Fitting a minibinder to a glutaredoxin domain

The binder covers a patch of loops and neighbouring helices on its target, a glutaredoxin domain-containing protein. Threonines on this surface offer hydrogen bonds, a leucine, a proline and a methionine offer nonpolar packing, and one loop presents an arginine beside accessible backbone. The binder is a helical protein of 85 residues.

Target sequence: MKNCQIERRRQMKHSSTNSVIIYTTPTCPDCRALKTWLKEQDITFQERDLTDPSVMEEAKARTGVRVAPITIVGSQIFYGTFASQKPGLMAALDLSTPA

Starting binder: PSPLEVLRILMRLLRKIIRRLEKGESPEKYIKIFKEYVSKALQKPPSKEESRDAVREAYRIKRRAKRKGLTKAVKLVDMILFVLQ

Nothing here is measured in a laboratory: structures and effects alike are computer predictions. At the start, the binder's second helix and the following loop reach target residues including Thr25, Leu50 and Ala68, while its fourth helix lies along target Pro53, Met56 and Lys60. Each round makes one or more replacements in the best design so far and is judged against it.

Round 1 makes V83I in the fourth helix, and the predicted effect is strongly positive. Binder Val83 forms a backbone hydrogen bond to target Arg66. Isoleucine keeps that bond and also packs against target Met56, as binder Leu42 now does too. The extra carbon probably completes a nonpolar cluster around the methionine. V83I is carried forward.

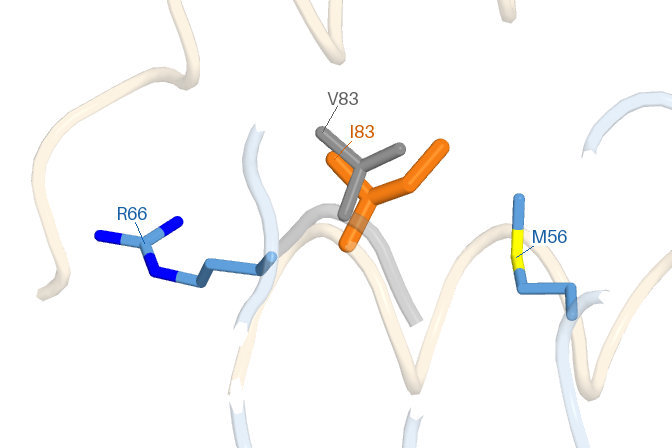
V83I beside target Met56 and Arg66, with the old side chain in gray, the new one in orange and target residues in blue. Here and below, any dashes link polar atoms that lie close in one sampled model; a bond that most other predictions lack is treated as absent in the text.

In round 2, Q43Y in the second helix is predicted to be very harmful. Binder Gln43 rests against target Cys28. Tyrosine extends this contact to target Pro29 and Asp30, hydrogen bonding to the latter, but binder Lys35 loses target Thr51 and binder Lys75 loses target Pro53. The ring may make its local gains by shifting the rest of the binder. Glutamine stays.

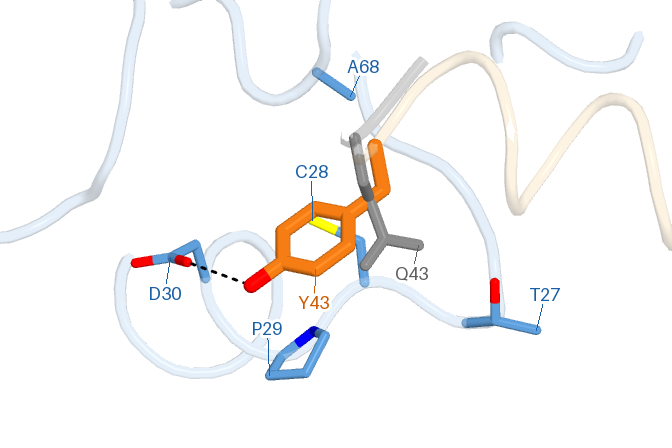
Q43Y with target Thr27, Cys28, Pro29, Asp30 and Ala68.

Round 3 tries the neighbouring replacement L42F, with a strongly negative predicted effect. Binder Leu42 sits against target Leu50 and Met56, and its backbone hydrogen bonds to that of target Ala68. With phenylalanine, the binder cannot be placed reliably. The rigid ring may fit this space poorly, and leucine is retained.

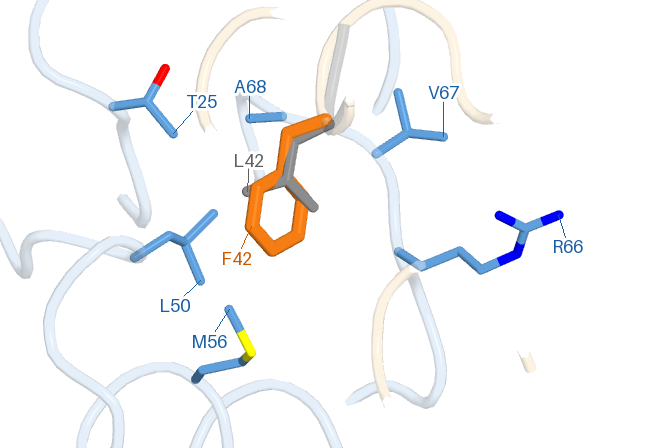
L42F among target Thr25, Leu50, Met56, Arg66, Val67 and Ala68.

Round 4 combines P46D, M79W and I83Q, a set predicted to be very harmful. Beforehand, binder Pro46 in the loop and Ile83 form backbone hydrogen bonds to target Arg66, while binder Met79 lies across target Thr51, Pro53 and Met56. The variant has no dependable bound arrangement. A looser loop, a bulky tryptophan or a polar group beside target Met56 could each be responsible, and all are discarded.

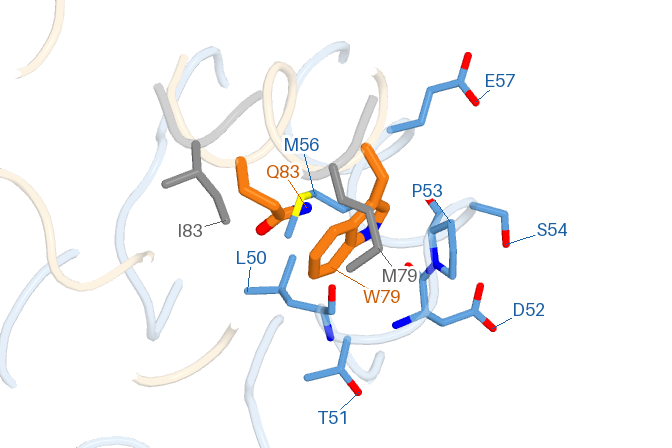
M79W and I83Q, laid onto the earlier design's pose, near target Leu50, Thr51, Pro53 and Met56.

L76Y, in round 5, is predicted to be helpful. Binder Leu76, in the fourth helix, only grazes target Pro53, whereas tyrosine packs against it. Binder Leu42 also gains contact with target Arg66. Aromatic rings often sit well against proline, which may explain the improvement. The design keeps Tyr76 alongside Ile83.

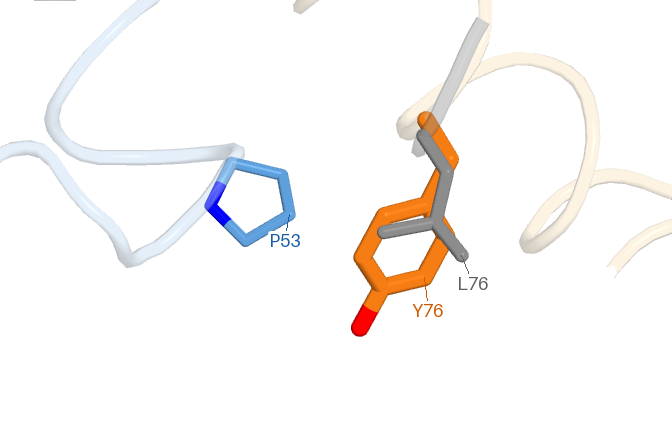
L76Y next to target Pro53.

Round 6 places A58L in the third helix, and the predicted effect is neutral. Neither side chain makes lasting contact with the target. Binder Leu42 loses its contact with target Arg66 at no evident cost, but the replacement is not adopted.

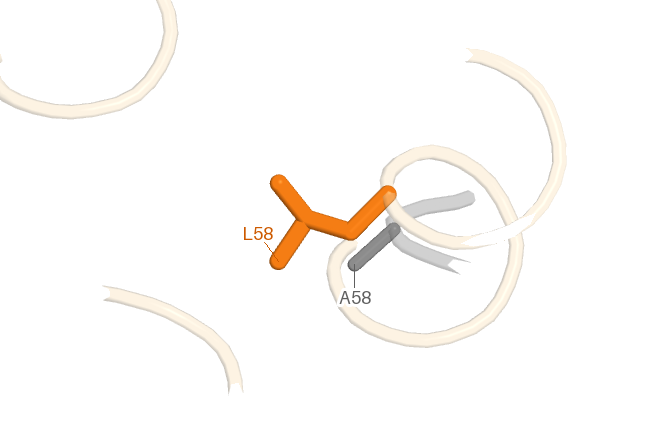
A58L, with no target residue close enough to draw.

For S39L in round 7, the predicted effect is strongly negative. Binder Ser39, in the second helix, nestles against target Thr25 and hydrogen bonds to it and to target Thr27. Leucine leaves the binder's placement uncertain. It is larger and has no hydroxyl, so it probably suits neither the space nor the polarity of this loop. Serine remains.

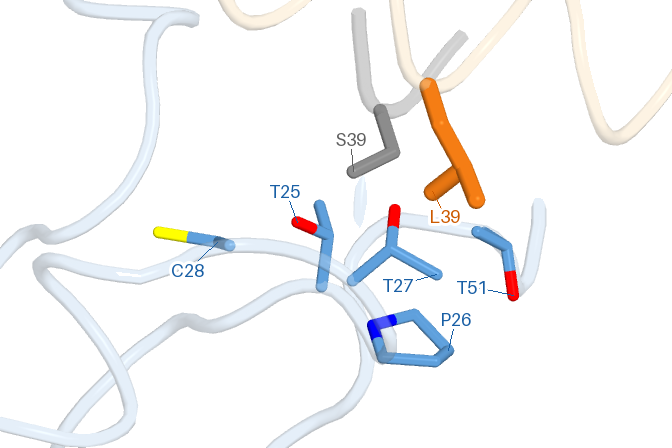
S39L with target Thr25, Pro26, Thr27, Cys28 and Thr51.

Round 8 introduces S47R, M79N and Q85I, together predicted to be very harmful. Binder Asn79 still meets target Pro53 and Met56 but gives up methionine's contacts with target Thr51 and Asp52, and binder Tyr76 leaves the proline. In the binder's loops, Arg47 only brushes target Arg66, as serine did, and Ile85 gains a backbone hydrogen bond to target Lys60. Binder Lys48 now lies against target Arg66, bringing like charges together. Lost packing and repulsion are both plausible causes, but no single replacement can be blamed. None is kept.

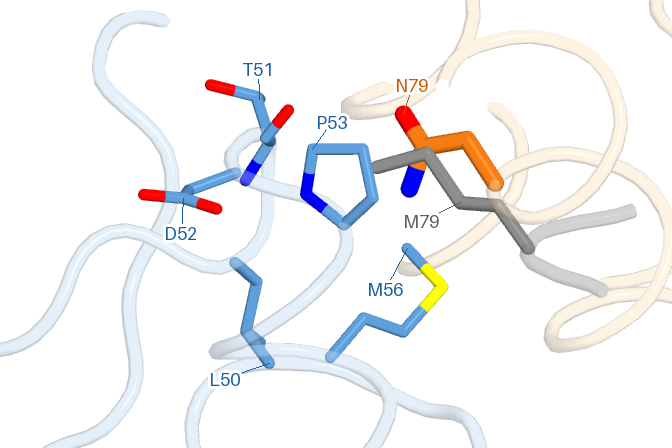
M79N with target Leu50, Thr51, Asp52, Pro53 and Met56.

In round 9, V38A has a strongly negative predicted effect. Binder Val38 makes only glancing contact with target Thr51 and Met56. Alanine has no lasting contact, and binder Leu42, a helical turn away, trades target Arg66 for Thr25. These modest changes suggest that valine matters indirectly, perhaps by positioning its neighbours. It stays in place.

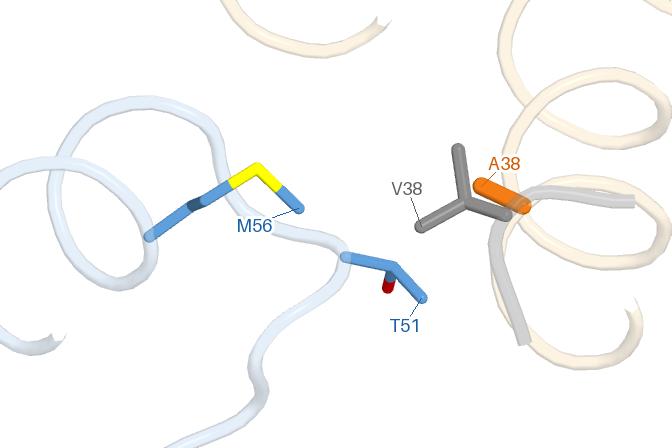
V38A near target Thr51 and Met56.

Round 10 makes the reversal I83V, which is predicted to be very harmful. The backbone hydrogen bond to target Arg66 survives, but this position no longer reaches target Met56. The result agrees with round 1 and suggests that the packing still matters with binder Tyr76 present. Isoleucine is retained.

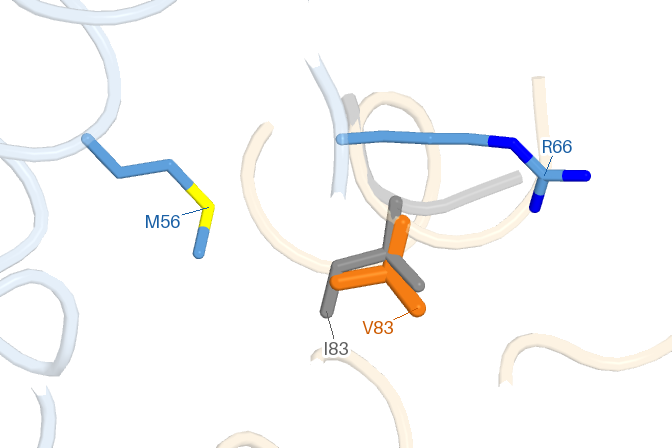
I83V beside target Met56 and Arg66.

I33T, in round 11, is predicted to be harmful. Neither residue at this second-helix position touches the target consistently, so the contacts do not explain the result. A more polar side chain might weaken the binder's own fold. The replacement is dropped.

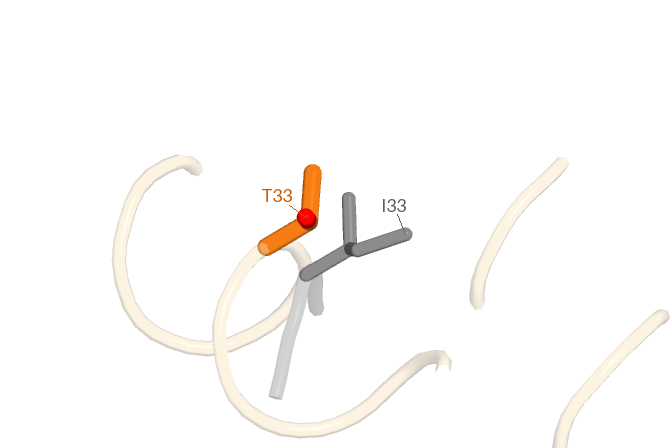
I33T, with no target residue within drawing distance.

Round 12 puts P45E in the loop after the second helix, and the predicted effect is negative. Binder Pro45 lies against target Arg66 and Val67. Glutamate exchanges this packing for a salt bridge with the arginine, which also loses its hydrogen bond to the backbone of binder Pro46 and gains one to that of binder Leu84. An exposed charge pair may be worth less here than proline's shape and stiffness. Proline stays.

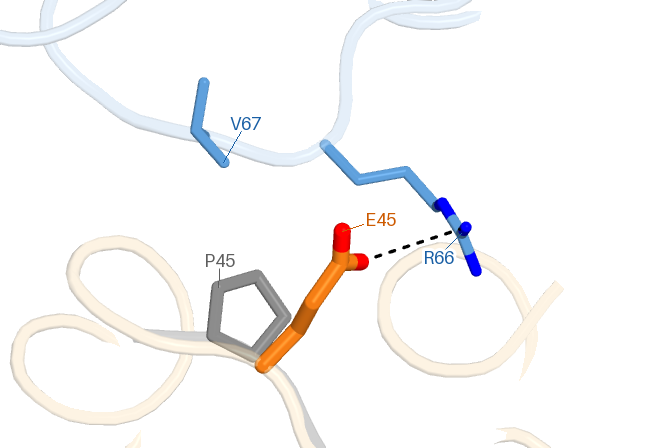
P45E with target Arg66 and Val67.

In round 13, L42A is predicted to be very harmful. Binder Leu42 now contacts target Leu50, Met56, Arg66 and Val67. Alanine preserves only the backbone hydrogen bond with target Ala68, and binder Tyr76 loses target Pro53. A methyl group probably leaves the middle of the interface underfilled, so the design keeps leucine.

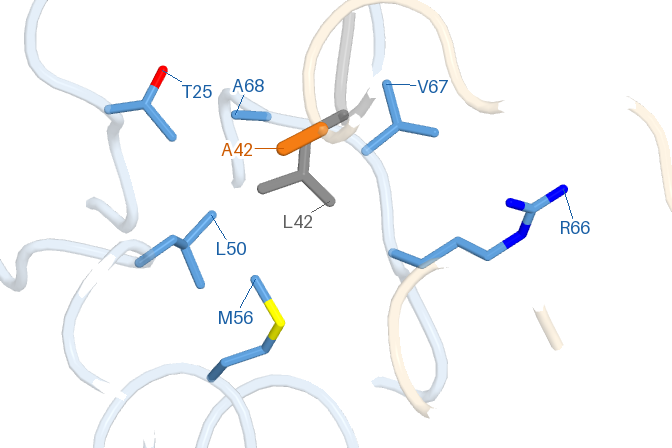
L42A among target Thr25, Leu50, Met56, Arg66, Val67 and Ala68.

Round 14 tests I83E, with a strongly negative predicted effect. Glutamate holds the backbone hydrogen bond to target Arg66 but forms no salt bridge, and the packing against target Met56 disappears. Binder Leu42 and Pro45 also lose contact with the arginine. The position appears to need nonpolar bulk despite the positive charge nearby, and I83E is set aside.

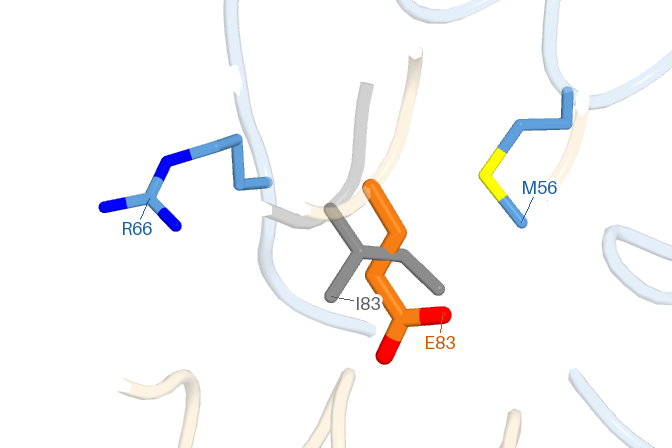
I83E beside target Met56 and Arg66.

K35Y, in round 15, is predicted to be very harmful. Binder Lys35, in the second helix, leans on target Thr51, whereas the tyrosine variant yields no trustworthy model of the complex. A flexible chain may fit where a broad ring cannot. Lysine remains.

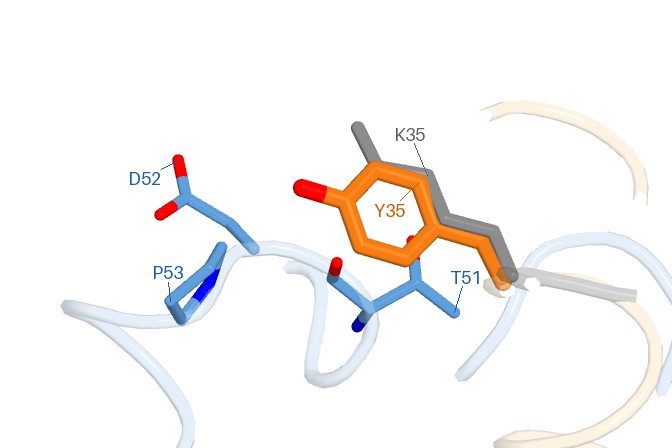
K35Y, laid onto the earlier design's pose, near target Thr51, Asp52 and Pro53.

Round 16 makes L21R in the first helix, which is predicted to be harmless but brings no gain. Neither residue engages the target, which may be why so different a side chain is tolerated. The best design so far is unchanged.

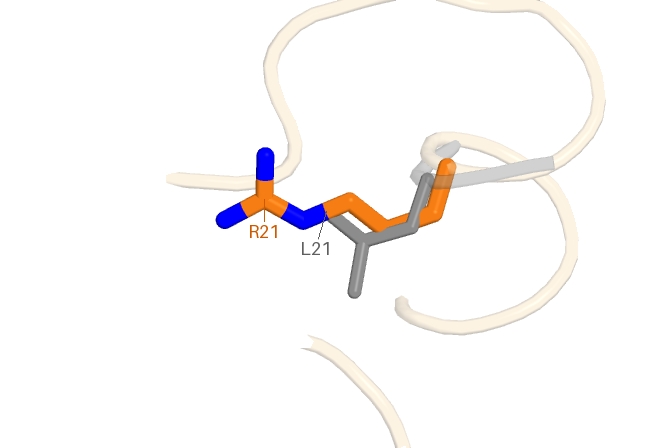
L21R, with no target residue near enough to show.

Round 17 joins Y76V, F82L and L84K in the fourth helix, and their predicted effect is strongly negative. Before the change, binder Tyr76 covers target Pro53, binder Phe82 meets target Met56, and binder Leu84 skims target Arg66. Afterwards, no reliable placement emerges. Losing either aromatic ring or adding positive charge near the arginine could contribute, and the set is rejected.

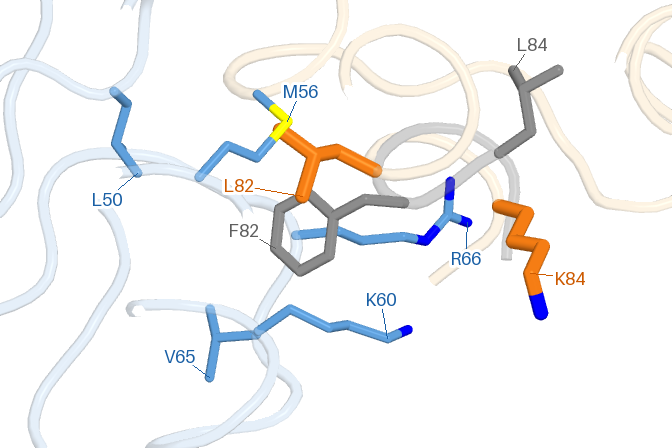
F82L and L84K, laid onto the earlier design's pose, with target Leu50, Met56, Lys60, Val65 and Arg66.

In round 18, P1Q, E22R and K68R are together predicted to be helpful. They lie at the binder's amino terminus, in its first helix and in its third helix, respectively. None has lasting contact with the target before or after, so the contacts offer no explanation, and the credit cannot be divided. All three are carried forward.

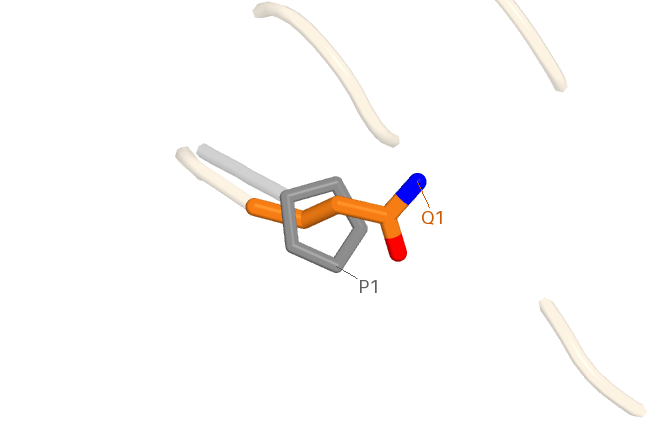
P1Q, with no target residue close enough to draw.

Round 19 tries L42F in this updated design, and the predicted effect is strongly negative. Phenylalanine keeps leucine's packing partners and adds target Thr25, but the backbone hydrogen bond with target Ala68 is lost. Binder Pro46 loses its backbone bond to target Arg66, and binder Phe82 loses both a backbone bond to target Lys60 and packing against target Glu57. The ring seems to wedge the backbones apart, which would also fit round 3. Leucine stays.

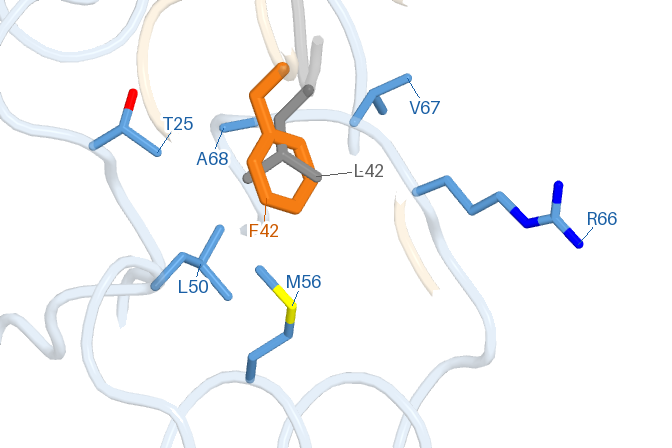
L42F with target Thr25, Leu50, Met56, Arg66, Val67 and Ala68.

The best design overall comes from round 18 and carries P1Q, E22R, K68R, L76Y and V83I. It is predicted to be far better than the start, and its interface is modelled with confidence.

Final binder: QSPLEVLRILMRLLRKIIRRLRKGESPEKYIKIFKEYVSKALQKPPSKEESRDAVREAYRIKRRAKRRGLTKAVKYVDMILFILQ

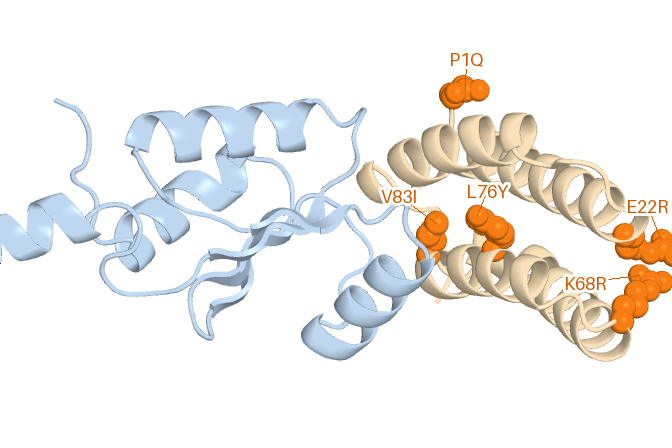
The whole final complex, with the target in pale blue, the binder in pale orange and side chains that differ from the start as orange spheres.

Against this target, the predictions favor closely fitted nonpolar side chains around target Met56. Binder position 42 does best with leucine, which appears to fill the space while allowing the backbone bond to target Ala68. Binder position 83 prefers isoleucine to valine or glutamate, and position 38 prefers valine to alanine. Elsewhere, the predictions favor an aromatic Tyr76 against target Pro53 and a small, polar Ser39 beside target Thr25 and Thr27. Binder Lys35, Gln43 and Pro45 each outperform the one alternative tried. Binder Pro46, Met79 and Phe82 also carry the interface, although they are changed only in combinations, so their individual needs are less certain.

The predictions argue against aromatic rings at binder positions 35, 42 and 43, nonpolar bulk at 39, smaller side chains at 38, 42 and 83, and giving up packing to place a glutamate near target Arg66.